# Designing a nanobody against a Sphingomonas DUF6961 protein

An aspartate sits on a helix of the target, a DUF6961 family protein from Sphingomonas, offering its negative charge beside a patch of nonpolar side chains. The binder is a 116-residue nanobody.

Target sequence: MTSPQDEQQRRWAEALAFEKQWGVDAPLRIAERIGVVALLGDEQGIARLKQIAACVDQIIQAKVRNAQ

Starting nanobody: QVQLVESGGGLVQPGGRLRLSCAASGFDFFFMTIQWYRQSPGTERELVAAISMTGKNIDYGDSVKGRFTISRDNAKTTVYLEMNSLKPEDTATYYCSAILGRRQYWGRGTQVTVSS

Predicted starting complex, target first:
Amino acid sequence: MTSPQDEQQRRWAEALAFEKQWGVDAPLRIAERIGVVALLGDEQGIARLKQIAACVDQIIQAKVRNAQ
Amino acid sequence: QVQLVESGGGLVQPGGRLRLSCAASGFDFFFMTIQWYRQSPGTERELVAAISMTGKNIDYGDSVKGRFTISRDNAKTTVYLEMNSLKPEDTATYYCSAILGRRQYWGRGTQVTVSS
């Protein structure tokens, strides 16, 4: 259905949206979202959200480095 | 409730080594950025080392670069501080800190004493 490159592009786009909306709070908001999907037993949703969080980490850390 | 428990402190001779551990609980460890701070009596806490959620971003205080190594083990929900070539100036209470969004949590600290 989709290539690994397409998946990574989607995770990055989703991470940019989270960071634009929440800034440094984005990881916490993703963790809250994981709590919701975990109640539904959605293991793939958890994995996807953790991939998004990893991208958010890179965005936030790049901004911290640039502000120095 | 986020809880951080430090361990591994003690008394060592100069040039010695110690490994500190910070065990985290009460929230998903994956989302924690972890820092080590230290403080001697009468001084302000100083940043020793920091590691981001993914472990891809690591920082060290200037006085410990090349001697200390921070790492994380998400399966054990633990962050480590490997301290080598210890000096009397490294004597302090070492605190683990976790950052979740805008919130910062602290452990109770573990004492490291480097005596000549």

All structures and binding effects here come from computer prediction, with no laboratory measurement behind them. Numbering runs sequentially along each chain rather than following an antibody scheme. Each mutant is compared with the baseline, the best design so far.

## 1. Position 28

Q: What does swapping D to E at position 28 in CDR1 do?

A: The modelled interaction gets weaker. D28 grazes target K50, while the longer E28 makes no lasting contact. Binder F27, F30 and F31 lose some packing as L100 and R103 gain some, suggesting a shifted fit.

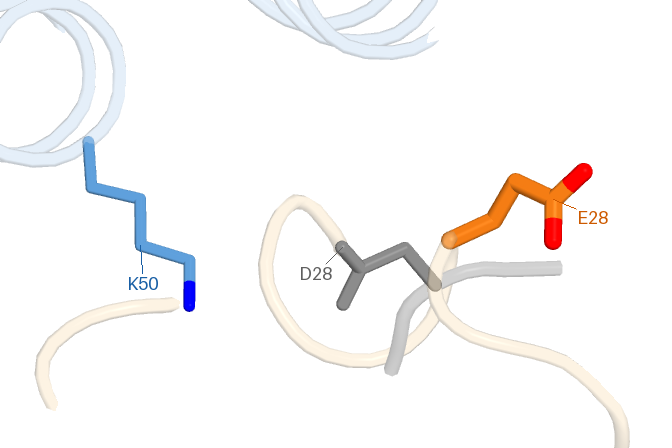
D to E at position 28 near target K50, with the old side chain gray, the new one orange and target residues blue. In every panel, a dashed line is a polar contact in that particular model; the text counts only contacts that most of the models share.

## 2. Position 31

Q: How does F to T at position 31 in CDR1 fare?

A: The predicted effect is strongly negative. F31 rests against target P27, I30, A31 and I34, and the mutant has no reliable placement. Small, polar threonine probably cannot cover this hydrophobic patch.

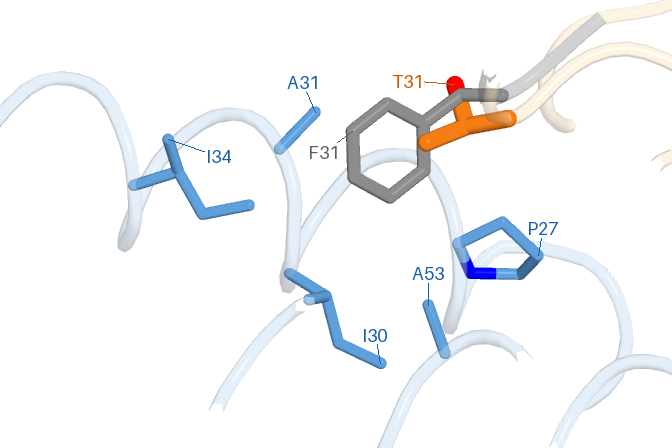
F to T at position 31, overlaid on the earlier pose, with target P27, I30, A31, I34 and A53.

## 3. Positions 54, 58 and 103

Q: What follows from T to S at position 54, I to T at position 58 and R to T at position 103?

A: The modelled interaction gets much weaker, with no dependable pose. In CDR2, T54 touches target A54 and hydrogen-bonds to D57; binder I58 and R103 have no stable contacts. Losing threonine's methyl may matter, but no swap is isolated.

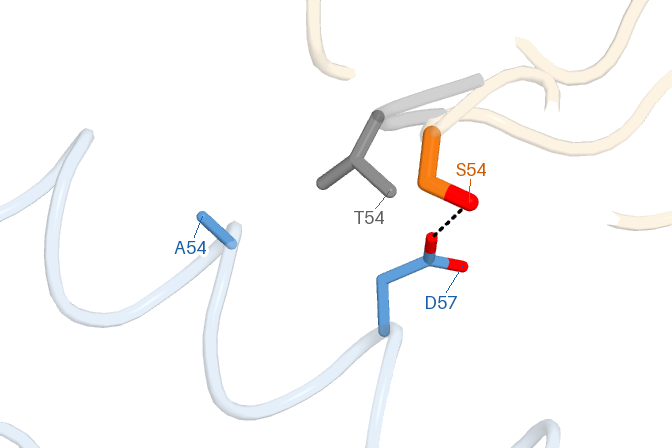
T to S at position 54, with target A54 and D57.

## 4. Position 54

Q: What about T to Y at position 54 alone?

A: The predicted effect is heavily negative, and the binder's placement becomes uncertain. Tyrosine keeps a hydroxyl but holds it on a long ring, probably unable to reproduce threonine's close fit against target A54 and D57.

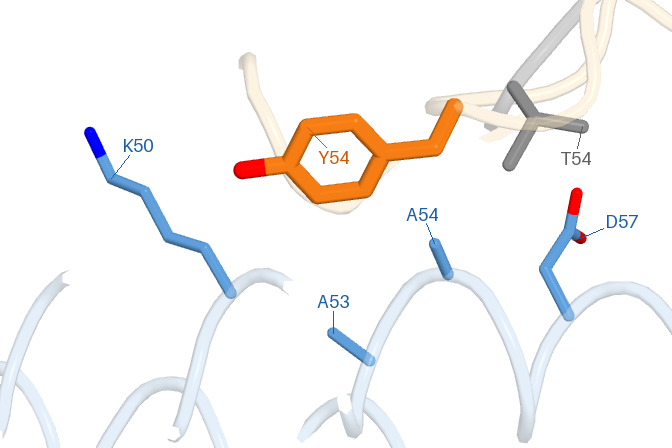
T to Y at position 54, with target K50, A53, A54 and D57.

## 5. Positions 32, 58 and 103

Q: How do M to L at position 32, I to T at position 58 and R to G at position 103 combine?

A: The modelled interaction is essentially unchanged, so the baseline stays. These residues, spread across the CDRs, make no consistent target contact before or after, although binder M53 gains a backbone hydrogen bond to target D57.

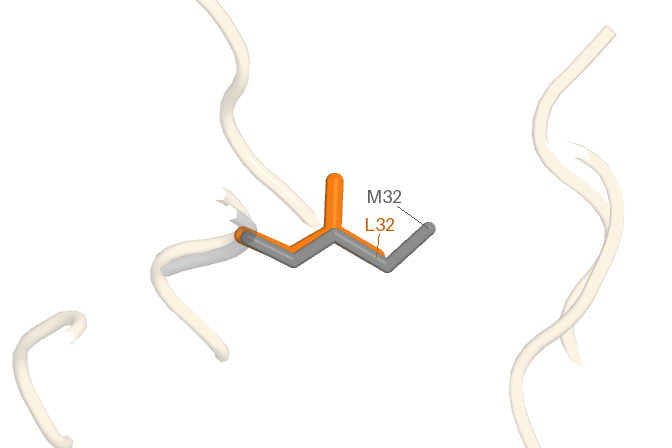
M to L at position 32, with no target residue close enough to draw.

## 6. Position 32

Q: What does M to L at position 32 do by itself?

A: The modelled interaction gets stronger, and this becomes the baseline. Contacts do not explain it, since neither residue engages the target; leucine may help support CDR1. The accompanying swaps in mutant 5 apparently offset the gain.

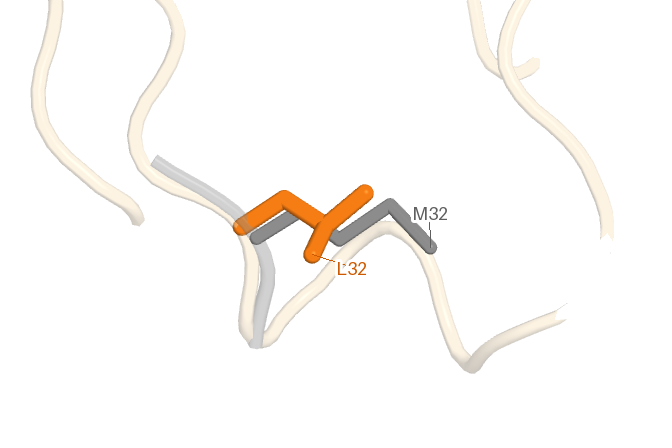
M to L at position 32 alone, with no target residue in drawing range.

## 7. Positions 33, 58 and 100

Q: What comes of T to N at position 33, I to E at position 58 and L to M at position 100?

A: The predicted effect is strongly negative, leaving no trustworthy pose. Beforehand, T33 in CDR1 brushes target D57 and Q61, I58 has no lasting contact, and L100 in CDR3 leans on target L28. Any of the swaps could be responsible.

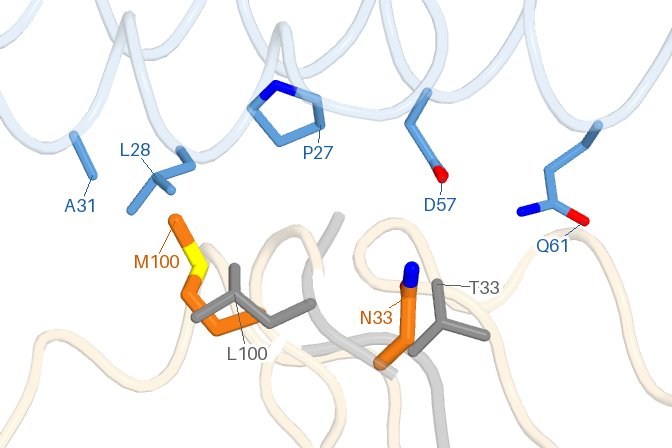
L to M at position 100 and T to N at position 33, with target P27, L28, A31, D57 and Q61.

## 8. Position 29

Q: How does F to L at position 29 in CDR1 turn out?

A: The predicted effect is positive, and the swap joins the baseline. Neither side chain holds a target contact, and binder F31 even loses its packing against target P27 and I30. The gain may come from loop shape, as contacts do not account for it.

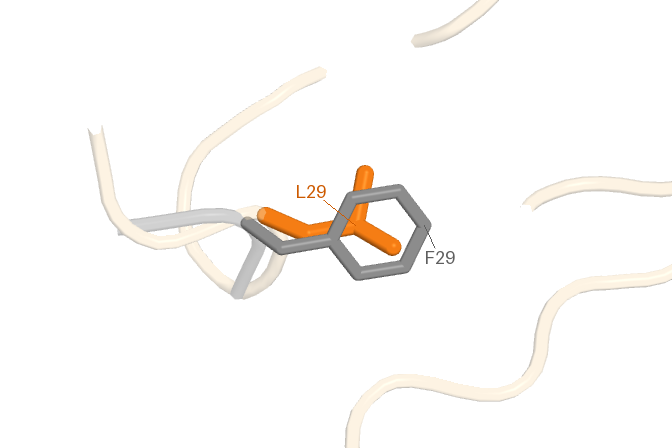
F to L at position 29, with no target residue near enough to show.

## 9. Position 52

Q: What happens with S to T at position 52 in CDR2?

A: The modelled interaction gets much weaker. Both residues hydrogen-bond to target D57 and touch Q61. However, binder M53 loses its backbone bond to D57, and F27 loses contact with target L28. In these surroundings, the added methyl may nudge the binder out of position.

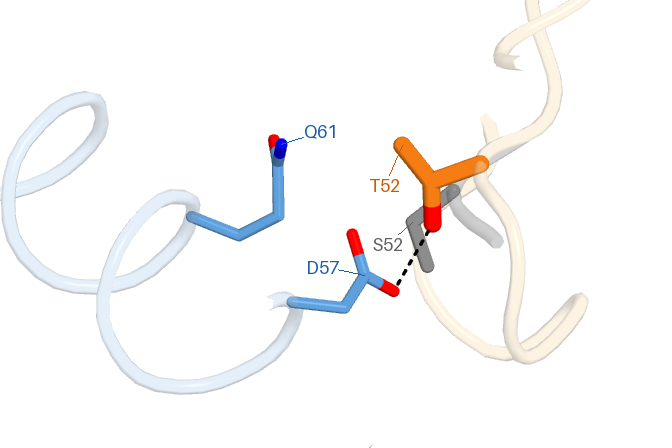
S to T at position 52, with target D57 and Q61.

## 10. Positions 30, 33 and 52

Q: What if F to Y at position 30 and T to R at position 33 accompany S to T at position 52?

A: The modelled interaction gets stronger, and all three swaps enter the baseline. In CDR1, Y30 keeps the packing against target K50 and adds a hydrogen bond to its backbone. Where T33 only skimmed the surface, R33 forms a salt bridge with target D57 and hydrogen-bonds to its backbone and to Q61.

T52 still touches Q61 but no longer bonds to D57, while binder M53 gains contact with target A54. Arginine may take over at D57, making threonine tolerable, though the individual contributions are not separated.

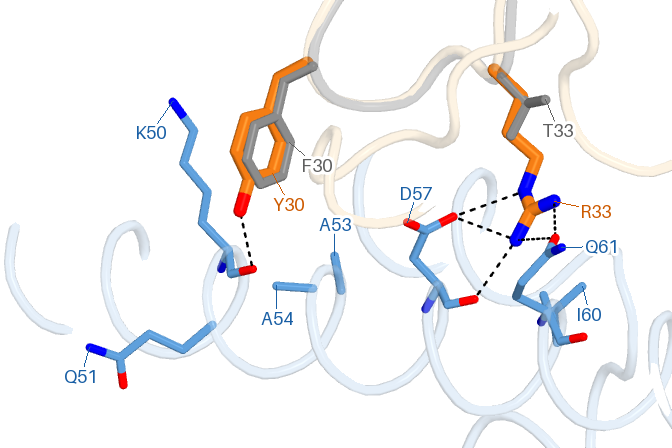
F to Y at position 30 and T to R at position 33, with target residues including K50, D57 and Q61.

## 11. Positions 52, 56 and 57

Q: How does CDR2 respond to T to L at position 52, K to M at position 56 and N to S at position 57?

A: The predicted effect is sharply negative, with no credible docking. In the baseline, T52 and N57 touch target Q61, N57 hydrogen-bonds to R65, and K56 grazes Q58. Leucine may crowd the site or serine may fall short of R65; the cause is unresolved.

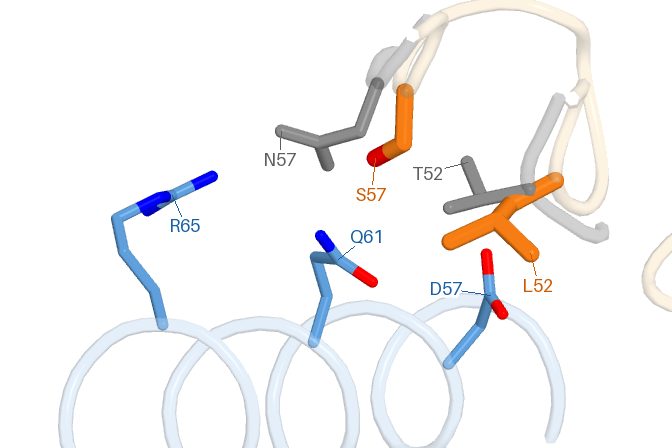
T to L at position 52 and N to S at position 57, overlaid on the earlier pose, with target D57, Q61 and R65.

## 12. Positions 33, 53 and 101

Q: What results from R to Q at position 33, M to R at position 53 and G to Y at position 101?

A: The modelled interaction gets far weaker, and the pose is unreliable. The swaps remove the charge that pairs with target D57, put a charge where M53 meets target A53 and A54, and add bulk near V24 and D25. Each is a plausible cause.

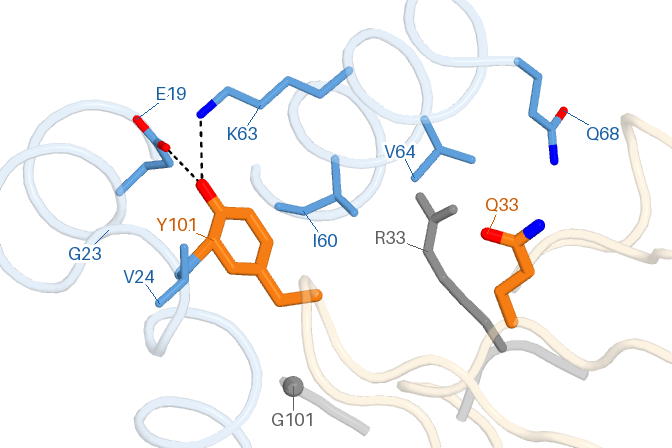
G to Y at position 101 and R to Q at position 33, with target residues including V24, I60 and V64.

## 13. Position 100

Q: What does L to R at position 100 in CDR3 do?

A: The predicted effect is strongly negative, with no settled placement. Binder L100 lies against target L28, a hydrophobic pairing that charged arginine probably suits poorly.

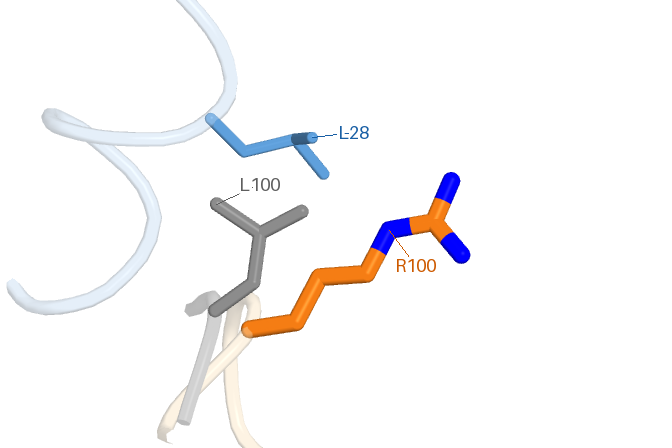
L to R at position 100, with target L28.

## 14. Position 28

Q: How does D to S at position 28 fare?

A: The modelled interaction gets much weaker, and no convincing pose emerges. D28's light contact with target K50 explains little. Since glutamate also scores a predicted loss, both aspartate's charge and its length may matter, perhaps for shaping CDR1.

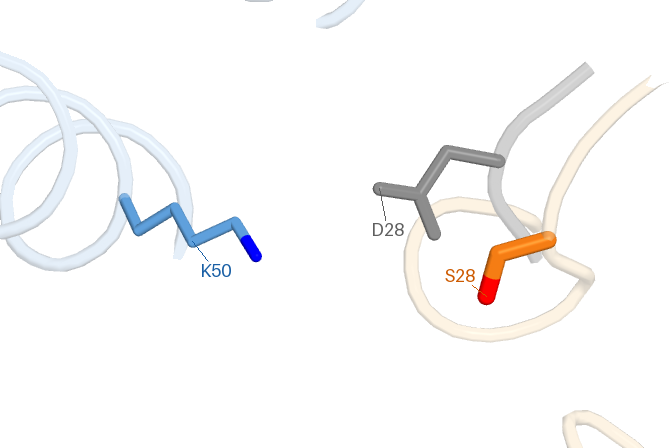
D to S at position 28, overlaid on the earlier pose, with target K50.

## 15. Position 102

Q: What follows from R to K at position 102 in CDR3?

A: The predicted effect is about neutral, so the baseline keeps arginine. Lysine preserves the packing against target V24 and D25, plus the backbone hydrogen bond and salt bridge with D25. Either long, positive side chain seems to serve.

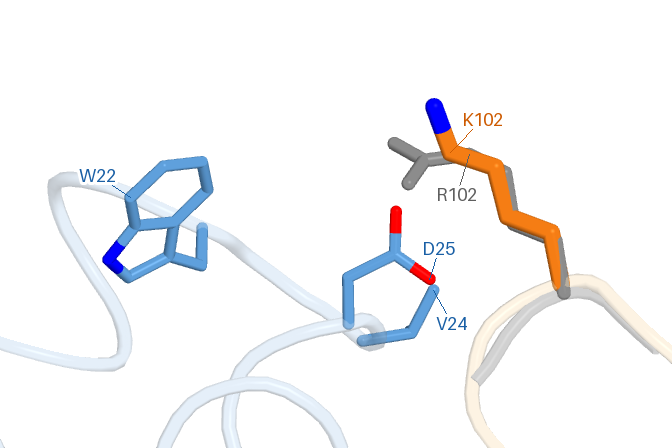
R to K at position 102, with target W22, V24 and D25.

## 16. Positions 27, 33 and 102

Q: What about F to L at position 27, R to Y at position 33 and R to F at position 102?

A: The modelled interaction gets far weaker, with no reliable arrangement. The mutant drops the CDR1 ring touching target L28 and A31, along with the positive partners of D25 and D57. The lost salt bridges are likely contributors, though untested separately.

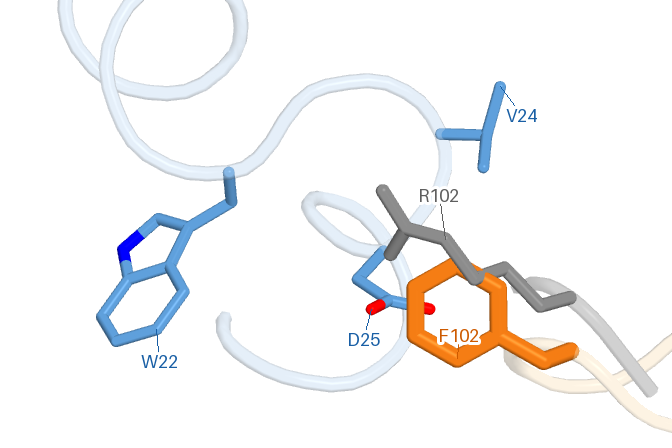
R to F at position 102, overlaid on the earlier pose, with target W22, V24 and D25.

## 17. Position 101

Q: What happens with G to V at position 101 in CDR3?

A: The predicted effect is heavily negative, and the placement is uncertain. G101 only brushes target V24 and D25. As the tyrosine mutant also lacks a firm pose, this spot may need glycine's small size or backbone flexibility.

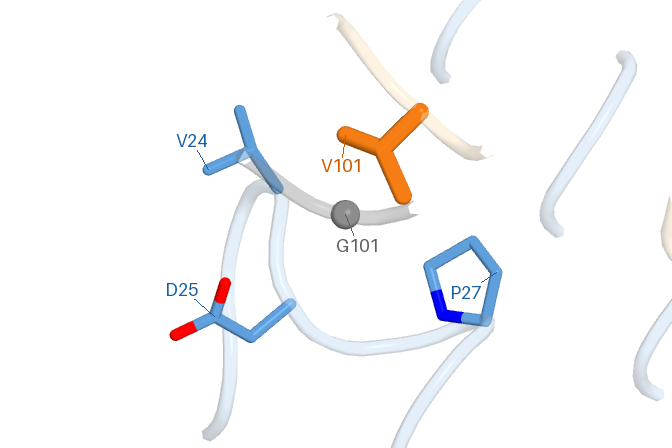
G to V at position 101, with target V24, D25 and P27.

## What this target wants

The best design is mutant 10, carrying L29, Y30, L32, R33 and T52. Its modelled interaction is much stronger than the starting design's, and its interface is confidently predicted.

Final nanobody: QVQLVESGGGLVQPGGRLRLSCAASGFDLYFLRIQWYRQSPGTERELVAAITMTGKNIDYGDSVKGRFTISRDNAKTTVYLEMNSLKPEDTATYYCSAILGRRQYWGRGTQVTVSS

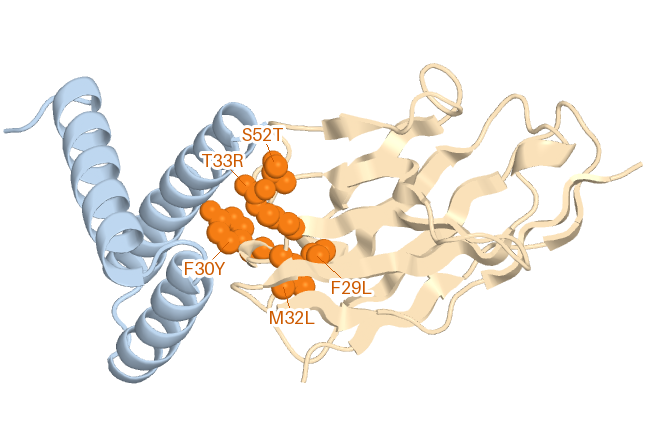
The final complex, with the target pale blue, the binder pale orange and side chains that differ from the start as orange spheres.

The predictions favor positive partners for the target's aspartates: R33 for D57, and arginine or lysine at position 102 for D25. Binder M53 and compact T54 also engage D57 and neighboring alanines, while N57 reaches target R65 and Y30 bonds to K50's backbone. Hydrophobic F27, F31 and L100 cover the patch around target L28, A31 and I34. Away from direct contact, leucine is favored at binder positions 29 and 32.

The predictions argue against a small polar residue at position 31, a positive charge at 100, bulk at 54 or 101, and replacing D28. Threonine at position 52 appears in a favored design only alongside Y30 and R33.